The target was the regulatory protein RecX from Hymenobacteraceae.

Target sequence: MFQPKKKKVYTKKEALPKIAAYCAYQERTQNEVRAKLLDYGLDLEEADELVILLTQEKLLDEERYAQSFVRGKYGLKRWGRRKIQMGLKAKGLSDYCIRKGLQEIDPDVYWENLLHLLEKKNKTEGERNPMARRQKIQYFLQSKGYELDLIQDAWRELGLG

Starting minibinder: MTFEEFKKRAKELLKASDELIDYFDKKAKKKKGKEEAKEISEKVGEAFFKIIISDLKKAKASE

Folding the sequences together gives this model.
């Protein structure tokens, strides 16, 4: 049986400042924190006890994590809601936390992001068949996470048909 | 205290905690001394955690 190199095993109390600094440096999910504590050599029960403690102290906060994730993705990457939601779900966040995170989206900025992406894609899409062209542009915007009804509204707004 | 100051201070506190724990661990030469060093490392860990939590509260009050 293959055995990895032995690591130092910490007690719960020895792990406290380490995991606190880990959470302080950036927002973490419960799953990330649990995995780190297991890497320190804690068992599952010990790790869950510390996750509870960190949450009670607000050093770990999945609602705050979701809000930060949404701000970064919709603001910097111009992701649509569906892609953001899928990303947060993949990180193990609850539907409640995801809804709280999505509330960070300014609808006017979201609309402007959609129009921007549509205009940019329209300028660079080389498909000559009008129906296929529209389908390719719509698929691109859907892949960015935008809702089809909003894409159709944006298409109409820009006078593309 | 800003949140960026909090993050920097938390890293400094971890470094200080690690150095203090290492000092007592290296001084431990016998089994009894190792048990005492373990107790010290746990007390140091708890104390630094409380400081980090106190600093977090100060940073959040400043927002």
């Amino acid at each position: 049986m293959f055995q990895p190199k032995k690591k130092k095993v910490y007690t719960k109390k020895e792990a406290l400042p380490k995991i606190a600094a880990y959470c302080a440096y950036q927002e973490r999910t419960q799953n990330e924190v649990r995995a780190k504590l297991l890497d320190y050599g804690l068992d599952l029960e010990e790790a869950d006890e510390l996750v509870i403690l960190l949450t009670q102290e607000k050093l770990l906060d999945e609602e705050r994590y979701a809000q930060s994730f949404v701000r970064g993705k919709y603001g910097l990457k111009r992701w649509g809601r569906r892609k953001i939601q899928m990303g947060l779900k993949a990180k193990g966040l609850s539907d409640y936390c995801i809804r709280k995170g999505l509330q960070e989206i300014d609808p006017d900025v979201y609309w402007e992001n959609l129009l921007h992406l549509l205009e940019k894609k329209n300028k660079t899409e080389g498909e000559r068949n009008p129906m296929a062209r529209r389908q390719k542009i719509q698929y691109f915007l859907q892949s960015k996470g935008y809702e089809l009804d909003l894409i159709q509204d944006a298409w109409r707004e820009l006078g593309l048909g | 205290m800003t949140f960026e100051e909090f993050k920097k201070r938390a890293k400094e506190l971890l470094k200080a905690s690690d150095e203090l724990i290492d000092y007592f661990d290296k001084k431990a030469k016998k089994k009894k001394g190792k048990e005492e060093a373990k107790e010290i490392s746990e007390k140091v860990g708890e104390a630094f955690f409380k400081i980090i939590i106190s600093d977090l509260k100060k940073a959040k009050a400043s927002e």

Every structure and outcome here came from computational prediction, and none was measured.

## Trial 1: Positions 7 and 49

The starting binder, as the first template, received two swaps: K to I at position 7 and F to W at position 49. K7, on helix 1, lay against target Y25, while F49, on helix 2, sat among target L16, A20, L53 and L54. The variant greatly underperformed in silico and could not be placed reliably on the target. Tryptophan may have fitted that hydrophobic patch poorly, though either swap could have been responsible.

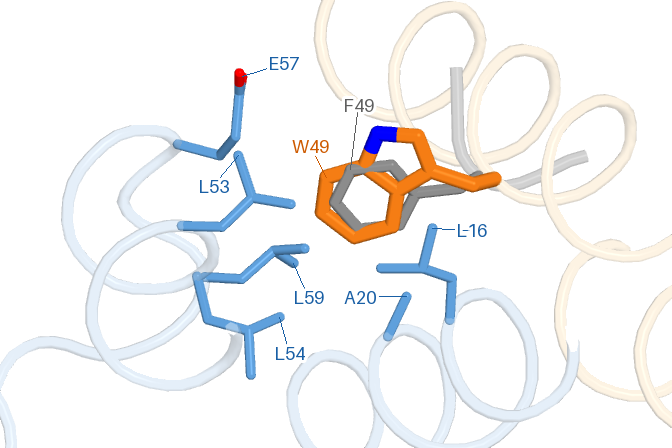
F to W at position 49, with the old side chain gray, the new one orange, and target residues including L16, A20, L53 and L54 blue. Dashes in these pictures mark polar contacts in a single prediction; only those that persist from model to model count as bonds in the text.

## Trial 2: Positions 17 and 56

Next came S to I at position 17 and L to D at position 56. S17 grazed target P17, and L56, late in helix 2, rested on target L59. This pair was computed to be strongly unfavorable. No dependable complex emerged, plausibly because a carboxylate is costly to bury against leucine.

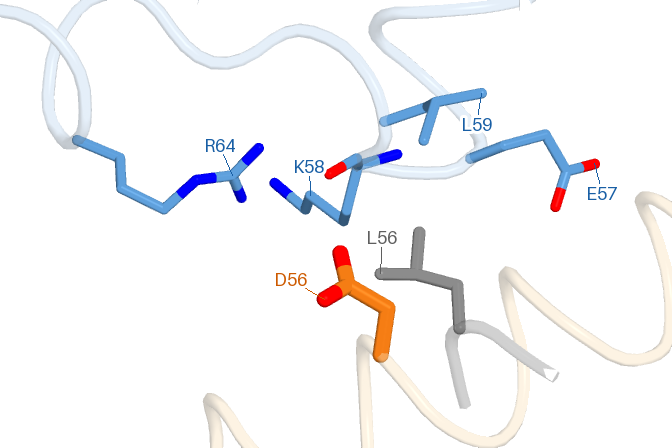
L to D at position 56, overlaid on the template's pose near target E57, K58 and L59.

## Trial 3: Positions 38 and 48

Helix 2 took K to E at position 38 and F to M at position 48. K38 formed a salt bridge with target E14, whereas F48 only brushed target P17. In silico, the variant underperformed by a wide margin. Its placement was uncertain, but repulsion between the new glutamate and target E14 was a reasonable suspect.

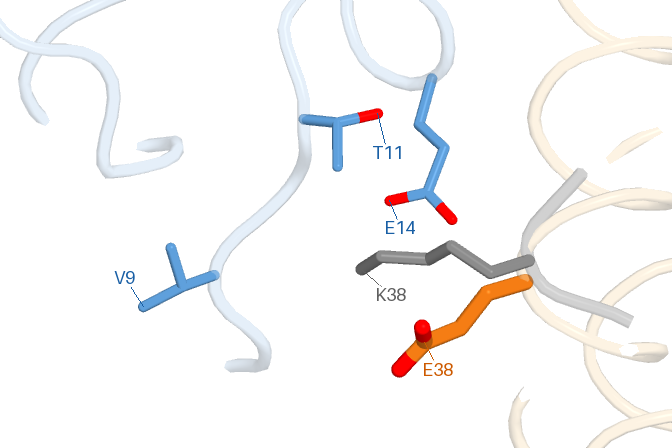
K to E at position 38, beside target V9, T11 and E14.

## Trial 4: Positions 49 and 60

F to L at position 49 accompanied K to W at position 60. F49 covered the target's hydrophobic patch around L16, and K60, near the binder's C-terminus, just reached target K58. The result was computed to be far less favorable than the template, with no reliable binding mode. Leucine may have filled the patch less completely than the phenyl ring.

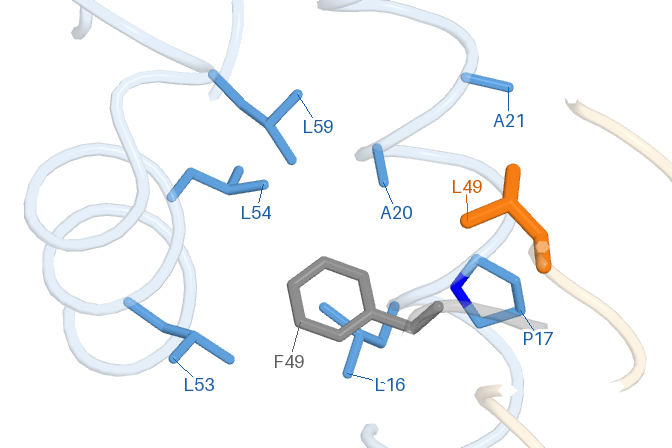
F to L at position 49, among target L16, A20, L53 and L54.

## Trial 5: Positions 14 and 42

The swaps were L to W at position 14 and E to L at position 42. L14, on helix 1, contacted target P17, K18 and A21. E42, on helix 2, hydrogen-bonded to target T11 and leaned on target K13. The design underperformed heavily in silico, leaving its contacts unresolved. Crowding by the indole or loss of the hydrogen bond could have explained this.

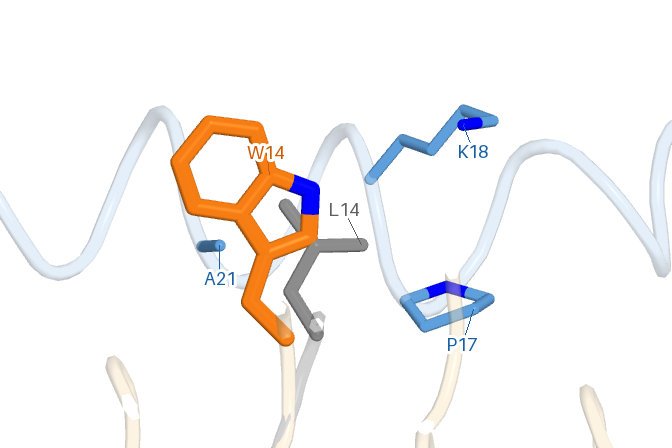
L to W at position 14, overlaid on the template's pose against target P17, K18 and A21.

## Trial 6: Positions 33 and 41

This trial combined G to D at position 33 with S to I at position 41, both in helix 2. G33 had no lasting target contact, while S41 hydrogen-bonded to target E14. The combination was computed to be highly unfavorable and gave no trustworthy complex. Replacing a small hydroxyl group with a branched hydrocarbon probably suited the target's carboxylate poorly.

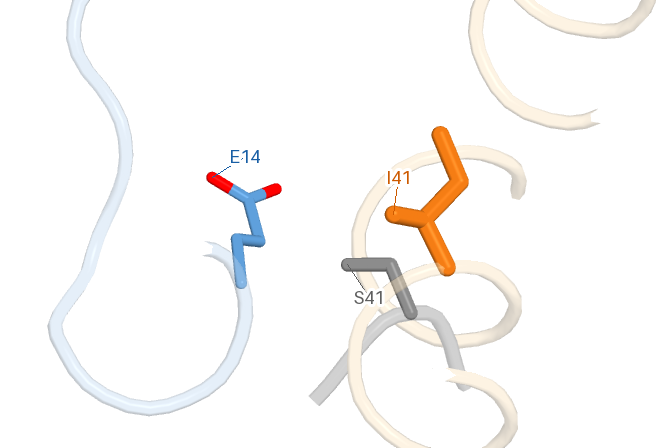
S to I at position 41, next to target E14.

## Trial 7: Positions 6 and 38

M and R were the incoming residues here: F to M at position 6 and K to R at position 38. F6, early in helix 1, touched target A24 and L59, and K38 paired with target E14. The variant markedly underperformed in silico, and its orientation was uncertain. Arginine kept the charge, so its different shape or the missing aromatic ring may have mattered.

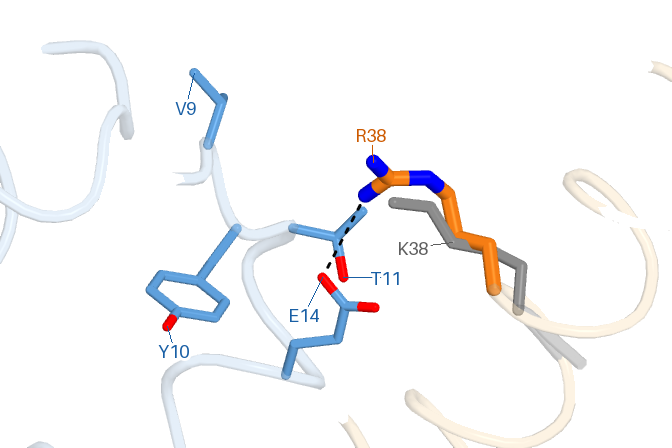
K to R at position 38, near target Y10, T11 and E14.

## Trial 8: Positions 41 and 45

S to I at position 41 returned, with G to A at position 45 one helical turn away. S41 hydrogen-bonded to target E14, and G45 skimmed target K13, L16 and P17. Together the swaps were computed to be very unfavorable, with no settled pose. Isoleucine could not supply the hydrogen bond, and even an added methyl may have crowded the target helix.

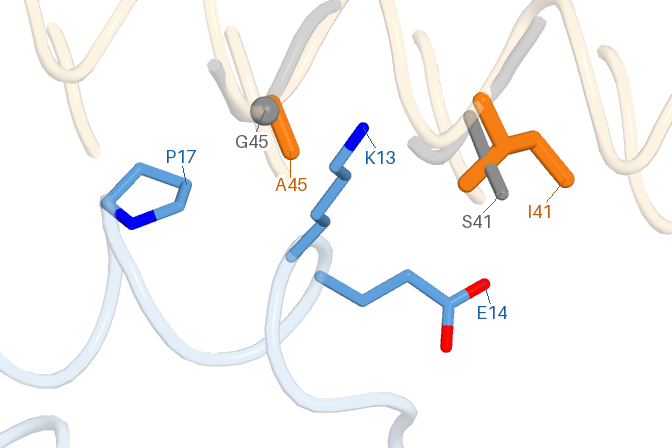
G to A at position 45 and S to I at position 41, facing target K13, E14 and P17.

## Trial 9: Positions 46 and 49

E to K at position 46 was paired with F to D at position 49. E46 made a salt bridge to target K13, beside the hydrophobic patch under binder F49. This design severely underperformed in silico. No convincing interface formed, and both swaps were plausible causes: one set lysine against lysine, and the other put a charge among leucines.

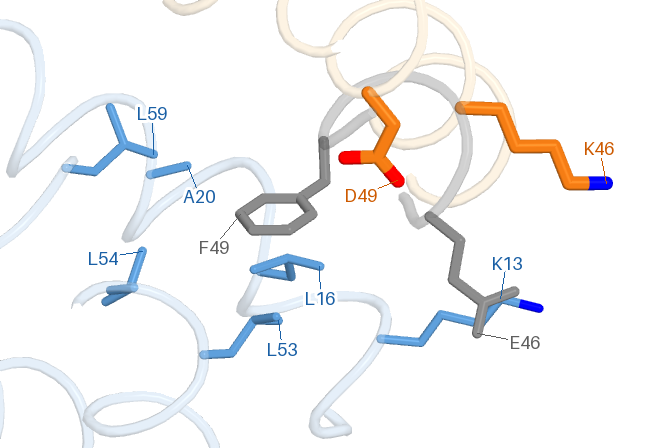
F to D at position 49 and E to K at position 46, with target K13, L16, A20, L53 and L54.

## Trial 10: Positions 7 and 52

The template received K to L at position 7 and I to R at position 52. K7 lay along target Y25, and I52, on helix 2, covered target A20. The change was computed to be sharply unfavorable, and the binder's position was unresolved. A long, charged arginine probably made a poor partner for the small, nonpolar alanine.

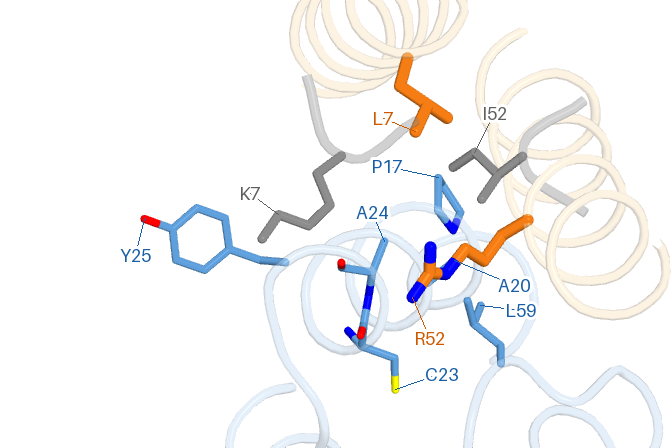
I to R at position 52 and K to L at position 7, overlaid on the template's pose near target A20, A24 and Y25.

## Trial 11: Positions 10 and 46

Here A to F at position 10 came with E to Q at position 46. A10, on helix 1, lightly touched target A21 and A24, while E46 paired with target K13. In silico the variant greatly underperformed, yielding no reliable pose. The ring may have been too large for the gap, and neutral glutamine could not preserve the salt bridge.

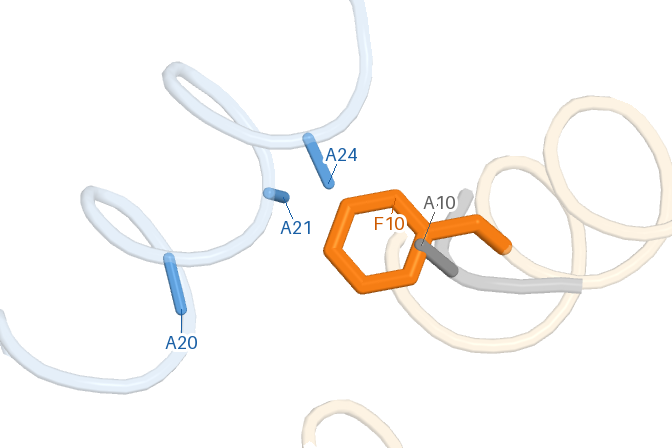
A to F at position 10, opposite target A20, A21 and A24.

## Trial 12: Positions 46 and 49 again

E to W at position 46 joined F to L at position 49. The original residues engaged target K13 and the patch around target L16, respectively. The pair was computed to be much less favorable than the template. Its contacts could not be assigned, but it likely gave up both a charge pair and some hydrophobic packing.

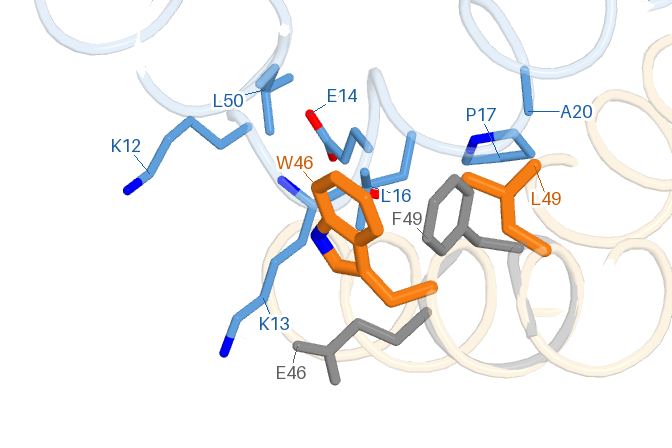
F to L at position 49 and E to W at position 46, overlaid on the template's pose by target K13, L16 and A20.

## Trial 13: Positions 10 and 11

Two neighbors on helix 1 changed: A to V at position 10 and K to I at position 11. A10 only just reached target A21 and A24, and K11 rested on target Y25. The variant outperformed the template in silico and replaced it, carrying both swaps forward.

V10 now sat snugly against target A21 and A24, whereas I11 only grazed target Y25. Valine seemed to fill a space that alanine left open and phenylalanine may have overfilled, although neither swap was tested alone.

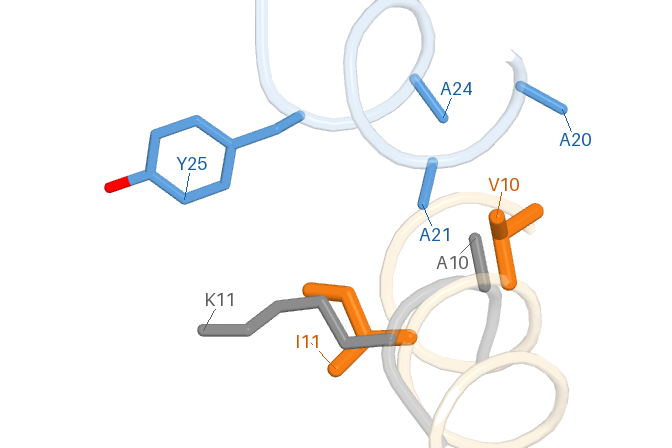
A to V at position 10 and K to I at position 11, against target A21, A24 and Y25.

## Trial 14: Positions 6 and 46

The new template took F to G at position 6 and E to D at position 46. F6 contacted target L59, and E46 still bridged to target K13. These swaps were computed to be strongly unfavorable, with no dependable placement. Glycine removed the ring and may have loosened helix 1, while aspartate may have been too short to pair well.

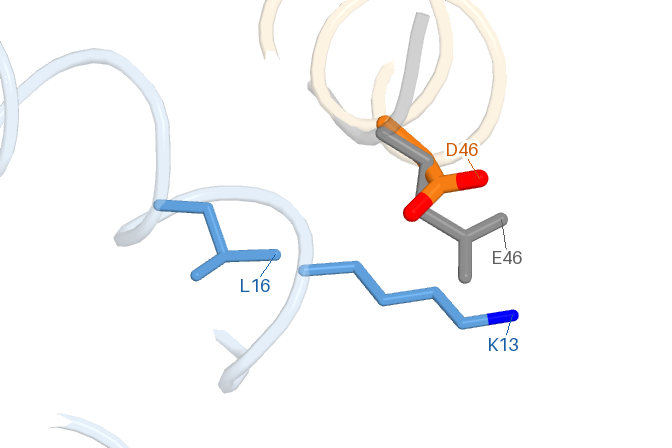
E to D at position 46, near target K13 and L16.

## Trial 15: Positions 14 and 25

Helix 1 received L to A at position 14 and D to K at position 25. L14 lay across target P17, K18 and A21, while D25 had no persistent target partner. The design was computed to be favorable and became the template, with both swaps retained.

A14 touched only target P17, and K25 formed a salt bridge with target E14, which binder K38 released. Binder S17 settled onto target P17, and binder D18 gained a salt bridge to target K8 and a hydrogen bond to target Y10. The smaller alanine may have let helix 1 sit closer, while the charge reversal offered the target's glutamate a new partner. The two effects could not be separated.

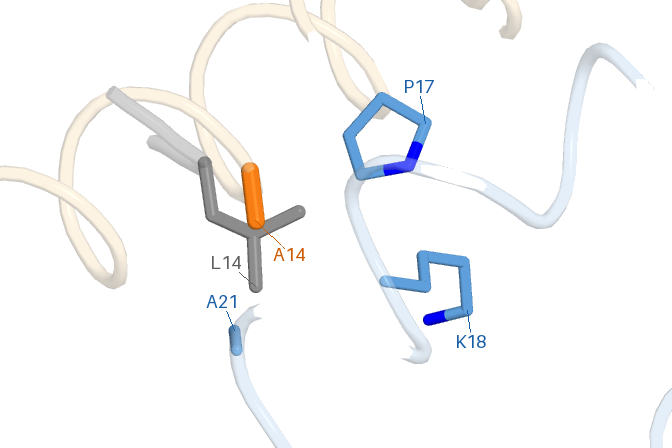
L to A at position 14, by target P17, K18 and A21.

## Trial 16: Positions 25 and 42

K to V at position 25 was combined with E to W at position 42. K25 paired with target E14, and E42 hydrogen-bonded to target T11 while touching target K13. The variant underperformed badly in silico, and no clear binding mode remained. Losing two charged partners for this polar part of the target was the likely cost.

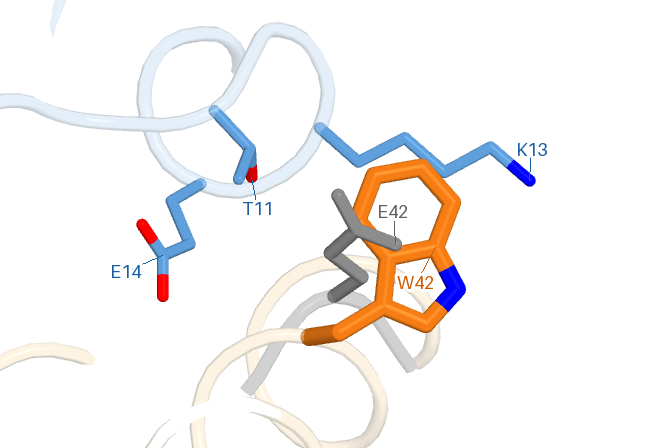
E to W at position 42, beside target T11, K13 and E14.

## Trial 17: Positions 38 and 41

The swaps were K to R at position 38 and S to D at position 41. In this template, K38 leaned on target T11 and S41 on target E14. The outcome was computed to be highly unfavorable, with the interface poorly defined. Aspartate probably repelled target E14, though arginine, also present in trial 7, may have contributed.

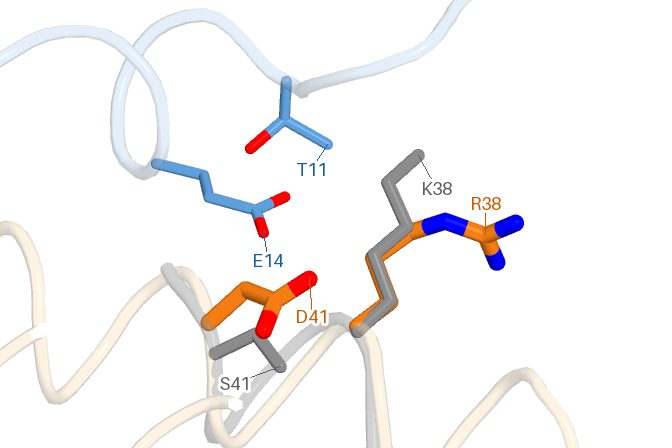
S to D at position 41 and K to R at position 38, near target T11 and E14.

## Trial 18: Positions 42 and 60

E to Y at position 42 came with K to H at position 60. E42 contacted target T11 and K13, hydrogen-bonding to the former, and K60 hydrogen-bonded to the backbone of target E57. In silico, this variant underperformed by a large margin.

Y42 kept both neighbors but lost the hydrogen bond, and H60 made no lasting contact. Binder D18 also lost its links to target K8 and Y10, while binder I11 settled against target Y25. That added packing apparently could not offset the missing polar interactions.

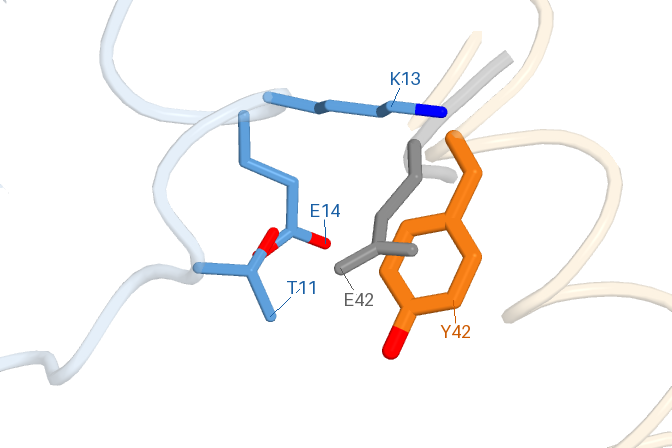
E to Y at position 42, with target T11, K13 and E14.

## The best design and what the predictions favored

The design from trial 15 ranked highest and far outperformed the start in silico. It carried V10, I11, A14 and K25, and its interface was predicted with confidence.

Final sequence: MTFEEFKKRVIELAKASDELIDYFKKKAKKKKGKEEAKEISEKVGEAFFKIIISDLKKAKASE

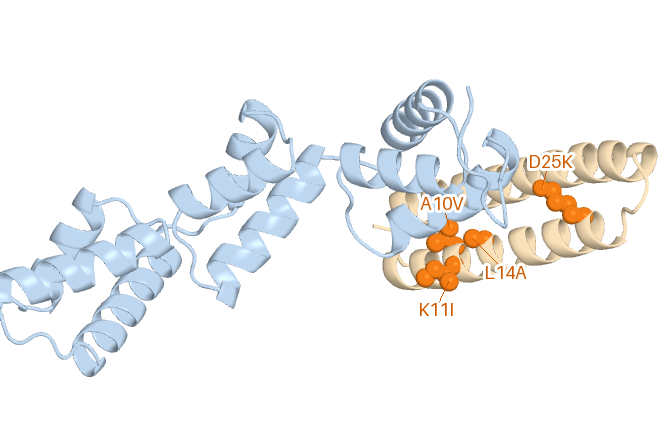
The final complex, with the target pale blue, the binder pale orange, and side chains that differ from the start as orange spheres.

Because the swaps came in pairs, preferences at single positions remained inferences. On the target's nonpolar face, the predictions favored closely fitted hydrophobic side chains: binder F49 on target L16, A20 and L53, binder I52 on target P17 and A20, and binder F6 and L56 on target L59. Along the target helix they favored compact residues, with binder V10 against target A20 and A21, and binder A14 and S17 against target P17.

Around the polar edge, they favored complementary charges and hydrogen bonds. Binder D18 and D22 paired with target K8, binder K25 with target E14, and binder E46 with target K13. Binder E42 hydrogen-bonded to target T11, binder K60 reached the backbone of target E57, and the small, neutral binder S41 sat beside target E14.

The predictions disfavored designs that put charges at binder positions 49, 52 or 56, large aromatics at 10 or 14, or acids facing target E14. Every variant that replaced binder F6, E42, E46 or F49 also underperformed in silico, even where the replacement was chemically similar.